Student: The target is a DUF1573 domain-containing protein from Alistipes.

Target sequence: MATANLAALEETVDMESRETDADEVLLFDGGTVDLGELPLGGSREVRVGARNGSDKPVVVVEAYSSCDCTQVTYDRKPVQPGEKVFFTVRFSAEQPGTFFKKIAVRHSASDKPVTFAVQGIVTDE

Starting minibinder: SLSKEERRARYRLINKYQSKYSDELDEWIEENYPGKSFDDILKMFQRDDGREFKAFLRYLEEKLS

Predicted structure:
């Protein structure tokens, strides 16, 4: 693939440099996770993966949301370079309408937290 | 006020735009409603008149042009 030139091209200028951004040690598979539509009073769980893009082990120190409706859990073992950690997000539908919940993740490799989000629609029939 | 179907369609549209343009939404909030939480803004977007959601869409149109 003649892409050696392409990939190495000064176009690094932006390949968005996601993996090379020193502030983004944990690299999420995607942006916002859509939970779809769920009924009021229901709940839904999703797993969200992030890769350690650094060359050192990384420990997730905390992962939290501002809302009791959104609970986040994860494996506390150090994440080796190139490995993934998964965040299990459980959303409890307590109000009808659209929702968008940011989850902040603090880790050992930076003072700057990273965020991802879950969103969806709660139907009240 | 909106019918059930109209409200659901509004929610789907808000859902689509909030995920696709979340960075732009953060900027719009900081410019227009500094100090308001994202949750507060989503509640405003869901109001039947849709005034603030339309304002955000106009902001996007201008910014992306």
């Amino acid at each position: 693939m003649a892409t050696a030139n392409l990939a190495a091209l000064e176009e690094t200028v932006d390949m968005e440099s996601r993996e090379t951004d020193a502030d983004e040690v944990l690299l999420f598979d995607g942006g916002t996770v859509d939970l779809g539509e769920l009924p009021l009073g229901g709940s839904r769980e999703v797993r969200v993966g992030a890769r350690n893009g650094s060359d050192k082990p990384v420990v997730v120190v905390e992962a939290y949301s501002s809302c009791d409706c959104t609970q986040v859990t994860y494996d506390r073992k150090p994440v080796q370079p190139g490995e993934k950690v998964f965040f299990t997000v459980r959303f409890s539908a307590e109000q009808p309408g659209t929702f968008f919940k940011k989850i902040a993740v603090r880790h050992s490799a930076s003072d700057k937290p990273v965020t991802f989000a879950v969103q969806g629609i709660v139907t009240d029939e | 006020s909106l019918s059930k179907e109209e409200r659901r369609a509004r929610y789907r549209l808000i859902n689509k735009y909030q995920s696709k343009y979340s960075d732009e939404l953060d900027e719009w909030i900081e410019e227009n409603y500094p100090g308001k939480s994202f949750d507060d803004i989503l509640k405003m977007f869901q109001r039947d008149d849709g005034r603030e959601f339309k304002a955000f869409l106009r902001y996007l149109e201008e910014k992306l042009s």

Tutor: Every structure and binding effect we discuss is predicted by computation rather than measured.

Student: Binder Ser22 only grazes target Phe100. Should leucine in its place be avoided?

Tutor: No, it boosts predicted binding and becomes the baseline. The pose shifts, and Leu22 rests against Phe100. A larger, nonpolar side chain probably suits that aromatic ring better.

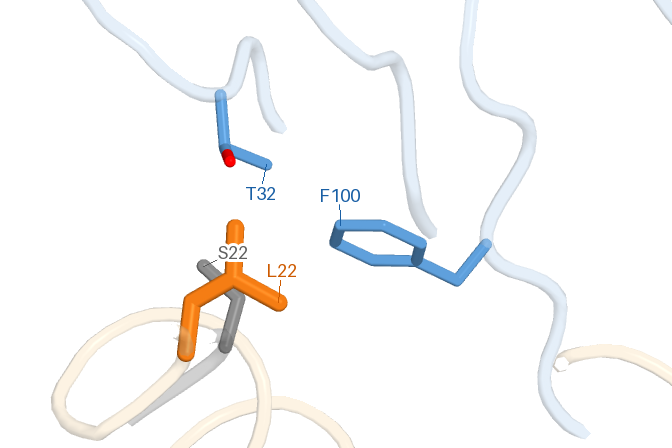
Leucine (orange) in place of binder Ser22 (gray), with target Thr32 and Phe100 (blue). In every panel, a dashed line is a polar contact in that particular model; the discussion ignores those that don't recur across predictions.

Student: Binder Gln46 lies against target Gly97 and Thr98, hydrogen-bonding to the latter's backbone. Does methionine in its place make the association less stable?

Tutor: Yes, far less stable in the prediction, so Gln46 stays. No reliable pose emerges. Methionine has similar reach but cannot donate a hydrogen bond, which suggests the amide matters.

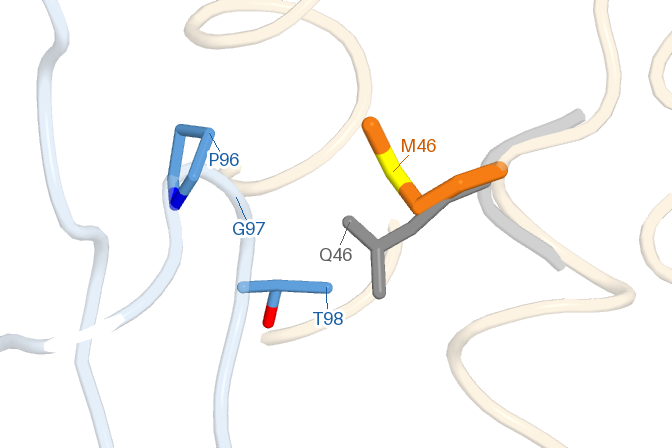
Methionine in place of Gln46, overlaid on the earlier pose, with target Pro96, Gly97 and Thr98.

Student: Binder Tyr11 touches target Gly97, Thr98 and Ile121; binder Gln18 touches target Phe100 and hydrogen-bonds to Gln119. Does glutamine in place of Tyr11, with asparagine in place of Gln18, raise, lower or preserve binding?

Tutor: It lowers predicted binding sharply, and the baseline stands. This mutant cannot be placed with confidence. Losing the ring, shortening the amide's reach, or both could be responsible.

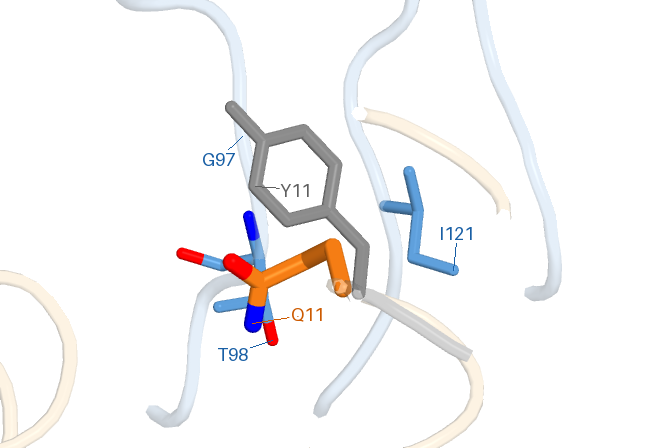
Glutamine in place of Tyr11, overlaid on the earlier pose, with target Gly97, Thr98 and Ile121.

Student: Binder Arg12 forms a salt bridge with target Glu37 and leans on Ile121. What affinity change is expected with asparagine in its place?

Tutor: A predicted decrease, so Arg12 stays. Asn12 scarcely reaches either partner, and is probably too short, besides being uncharged, to do arginine's job.

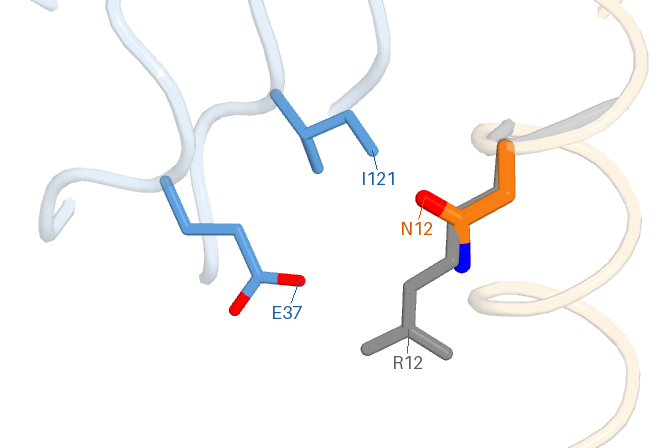
Asparagine in place of Arg12, with the old binder overlaid on the new pose, beside target Glu37 and Ile121.

Student: Binder Asn15 lies along target Gln119, Gly120 and Ile121, making hydrogen bonds that involve backbone atoms. Does tyrosine in its place reduce binding?

Tutor: No, modelled binding increases, and Tyr15 joins the baseline. It keeps those neighbours, adds target Thr98 and Asp34, and hydrogen-bonds to Asp34. The broad ring with its polar tip plausibly spans more of these strands. The pose also shifts: among other changes, binder Arg7 gains a salt bridge to target Asp124, while binder Arg8 loses one to target Glu37.

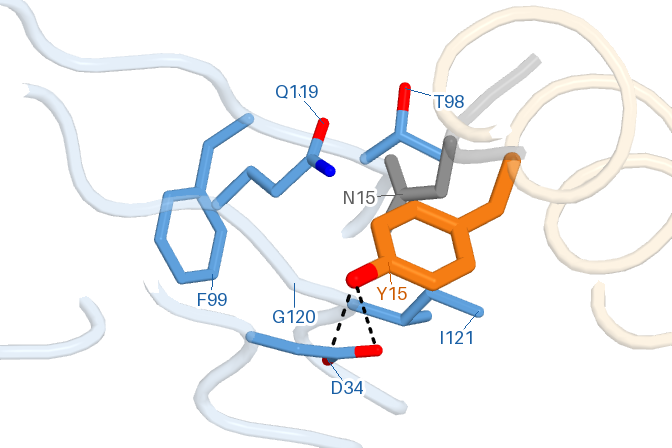
Tyrosine in place of Asn15, with target Asp34, Thr98, Gln119, Gly120 and Ile121.

Student: Binder Ile14 rests on target Thr98. True or false: threonine in its place makes a weaker binder.

Tutor: True, it is predicted to be weaker, so Ile14 stays. Thr14 still touches Thr98, while binder Ser19 loses a hydrogen bond to target Gln119. Less nonpolar surface may matter, but the contacts give no clear explanation.

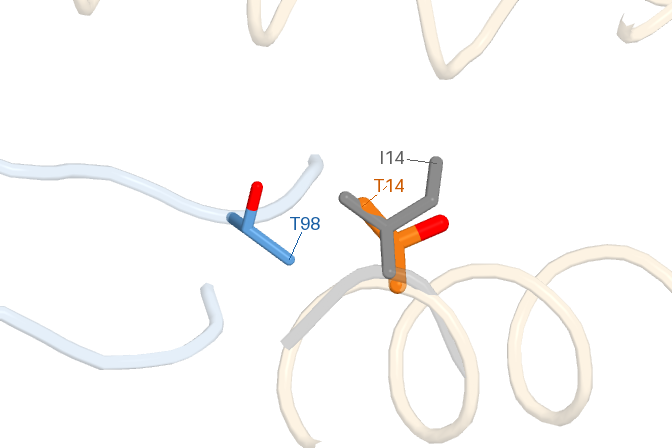
Threonine in place of Ile14, beside target Thr98.

Student: Binder Leu42 sits against target Phe99. Should glutamine in its place be avoided?

Tutor: Yes, computed binding drops steeply, and Leu42 is kept. Gln42 only brushes target Thr98 and Phe99, and binder Gln18 and Asp39 lose hydrogen bonds to that strand. Leucine's hydrophobic contact may hold these polar neighbours in position.

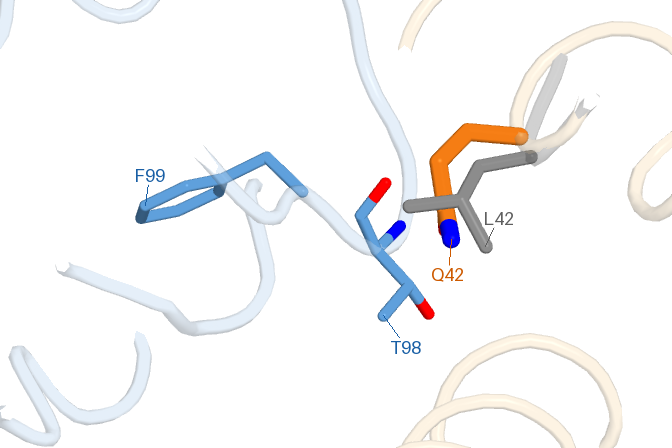
Glutamine in place of Leu42, with the old binder overlaid on the new pose, beside target Thr98 and Phe99.

Student: Binder Arg8 skims target Thr123, Asp124 and Glu125, and binder Lys43 hydrogen-bonds to target Gln95. Does tyrosine in place of Arg8, with glutamate in place of Lys43, destabilize the association?

Tutor: Yes, the modelled association is less stable, so neither is kept. Tyr8 settles against Thr123 and Asp124, bonding to the latter's backbone, and binder Lys4 gains a salt bridge to Glu125. However, Glu43 hardly reaches Gln95, and binder Asp39 loses its bond to target Phe100's backbone. The losses may outweigh the gains, though neither mutation can be blamed alone.

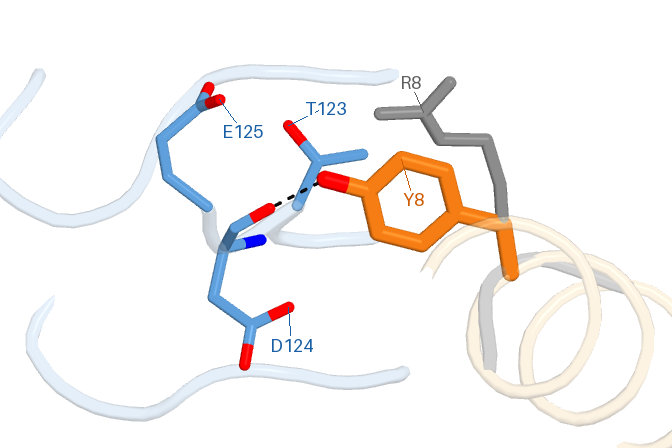
Tyrosine in place of Arg8, with the old binder overlaid on the new pose, beside target Thr123, Asp124 and Glu125.

Student: Binder Leu13 has no lasting target contact, while binder Phe38 meets target Phe100. What do glutamate in place of Leu13 and methionine in place of Phe38 do to binding?

Tutor: They raise predicted binding, and both enter the baseline. Glu13 also lacks a steady partner, Met38 still meets Phe100, and binder Ser19 loses its bond to target Gln119, so the contacts don't explain the gain. Flexible methionine might fit better, or glutamate might suit an exposed helix position.

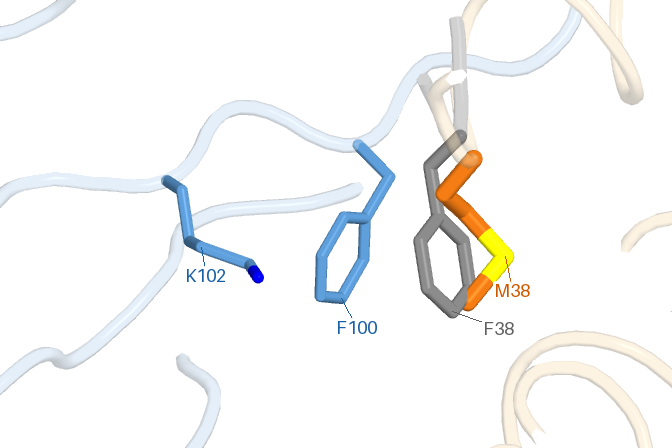
Methionine in place of Phe38, with target Phe100 and Lys102.

Student: Binder Leu22 touches target Thr32 and Phe100; binder Asp39 bonds to Phe100's backbone and forms a salt bridge with target Lys101. What affinity change is expected from serine in place of Leu22 plus asparagine in place of Asp39?

Tutor: A computed decrease, leaving the baseline unchanged. Ser22 loses steady contact, and Asn39 keeps the backbone bond but not the salt bridge. Leucine's earlier advantage over serine suggests position 22 contributes; the charge's share is uncertain.

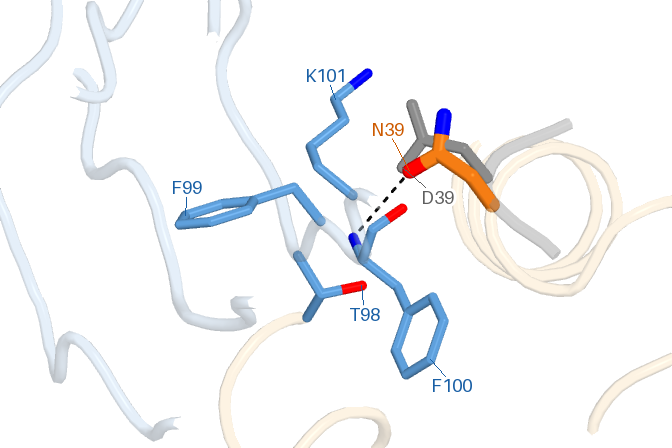
Asparagine in place of Asp39, with target Phe100 and Lys101.

Student: Binder Lys43 hydrogen-bonds to target Gln95. Does arginine in its place reduce binding?

Tutor: No, predicted binding holds, and the baseline keeps lysine. Arg43 preserves the bond, which may be enough; its positive charge sits near target Lys101 without evident net cost.

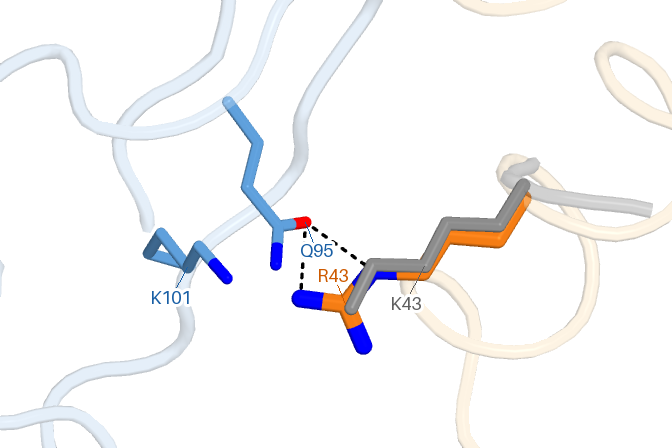
Arginine in place of Lys43, with target Gln95 and Lys101.

Student: Binder Asp48 makes no persistent target contact. True or false: proline in its place weakens binding.

Tutor: False; modelled binding barely shifts, and Asp48 stays. Pro48 doesn't engage the target either, and this loop presumably tolerates its rigid ring.

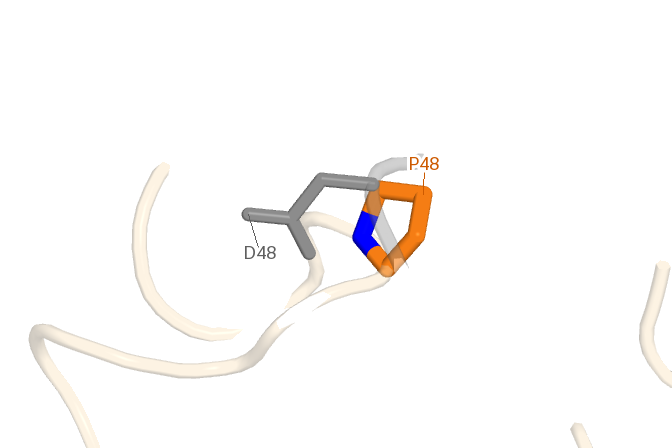
Proline in place of Asp48, with no target residue near enough to show.

Student: Binder Lys4 touches target Glu125; binder Gln18 hydrogen-bonds to target Thr98, Gln119 and the Phe99 backbone. Should threonine in place of Lys4, with arginine in place of Gln18, be avoided?

Tutor: Yes, predicted binding falls a long way, so neither is kept. Thr4 makes only faint contact. Arg18 touches target Phe100 and retains just the Gln119 bond, while binder Tyr15, Leu22 and Gln46 each lose an interaction, despite gains elsewhere. Bulky arginine probably disturbs a closely fitted network, though Thr4 may contribute.

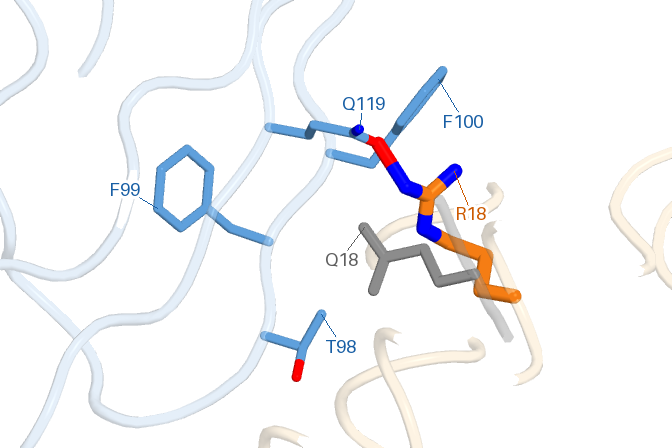
Arginine in place of Gln18, with target Thr98, Phe99, Phe100 and Gln119.

Student: Binder Ser19 is in marginal contact with target Gln119. Does valine in its place make the association less stable?

Tutor: No, computed stability is about the same, and Ser19 stays. Val19 merely grazes target Asp34 and Gln119, and binder Tyr15 loses contact with Gln119. The position seems peripheral.

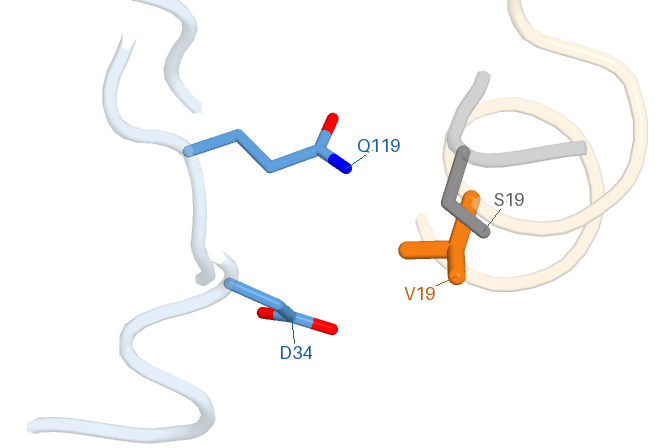
Valine in place of Ser19, with target Asp34 and Gln119.

Student: Binder Arg12 pairs with target Glu37, while binder Tyr15 bonds to target Asp34 and covers Thr98 and Gln119 through Ile121. Does histidine in place of Arg12, with isoleucine in place of Tyr15, raise, lower or preserve binding?

Tutor: It greatly lowers predicted binding, and the baseline stands. His12 trades the salt bridge for a hydrogen bond, although binder Arg8 now pairs with Glu37. Ile15 loses Asp34 and Thr98, and binder Tyr11, Leu22 and Asp39 each lose a contact. Shorter reach at either mutated position could be responsible.

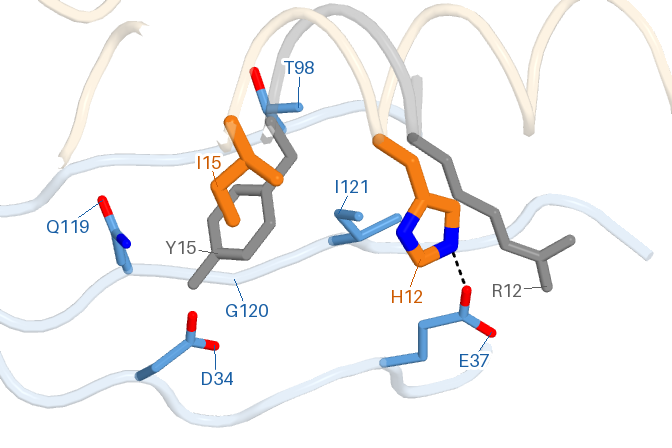
Isoleucine in place of Tyr15 and histidine in place of Arg12, with target Asp34, Glu37, Thr98 and Ile121.

Student: Binder Asp39 engages target Lys101 and the Phe100 backbone. What affinity change is expected with tyrosine in its place?

Tutor: A large predicted decrease, so Asp39 stays. Tyr39 only skims target Gln95 and Lys101, losing both salt bridge and backbone bond, and binder Leu42 comes off target Phe99. A bulky neutral ring apparently cannot replace a compact acid here.

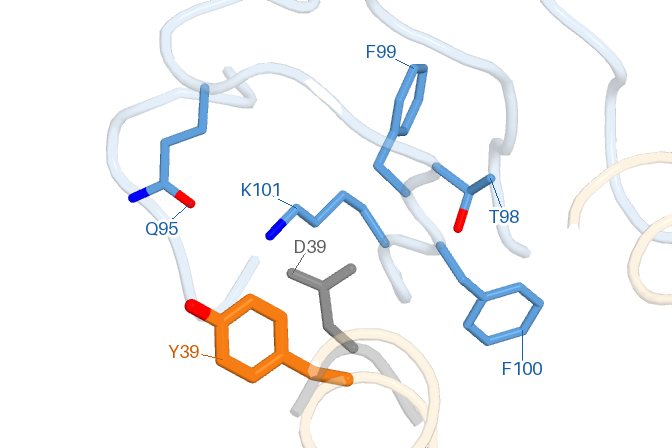
Tyrosine in place of Asp39, with target Gln95, Phe99, Phe100 and Lys101.

Student: Which design is best overall?

Tutor: The one with glutamate in place of Leu13, tyrosine in place of Asn15, leucine in place of Ser22 and methionine in place of Phe38. Its predicted binding is far better than the starting design's, with a confidently modelled interface.

Final sequence: SLSKEERRARYREIYKYQSKYLDELDEWIEENYPGKSMDDILKMFQRDDGREFKAFLRYLEEKLS

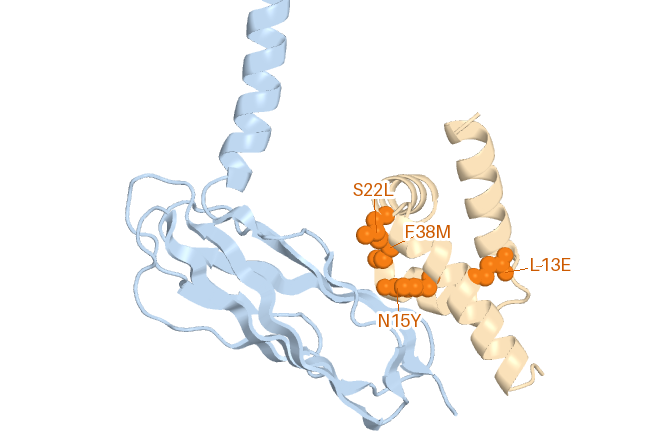
The final complex, with the target pale blue, the binder pale orange and the mutated side chains as orange spheres.

Student: So what does this target want from a binder?

Tutor: The predictions favor nonpolar side chains around its two phenylalanines: binder Leu42 on target Phe99, and binder Leu22 and Met38 on target Phe100, though methionine's benefit is inseparable from Glu13's. They also favor well-fitted polar groups, binder Gln18, Asp39 and Gln46, bonding to that strand's backbone, with Asp39 also pairing with target Lys101.

Along the binder's first helix, they favor tyrosine at 15 reaching target Asp34, arginine at 12 for target Glu37, isoleucine at 14 against target Thr98, and probably a ring at 11 over target Gly97 and Ile121.

Binder positions 19 and 48 tolerate the mutations tried, and 43 accepts arginine. The predictions argue against making 14 or 42 polar, shortening 12, removing the amide at 46, or putting a bulky ring at 39.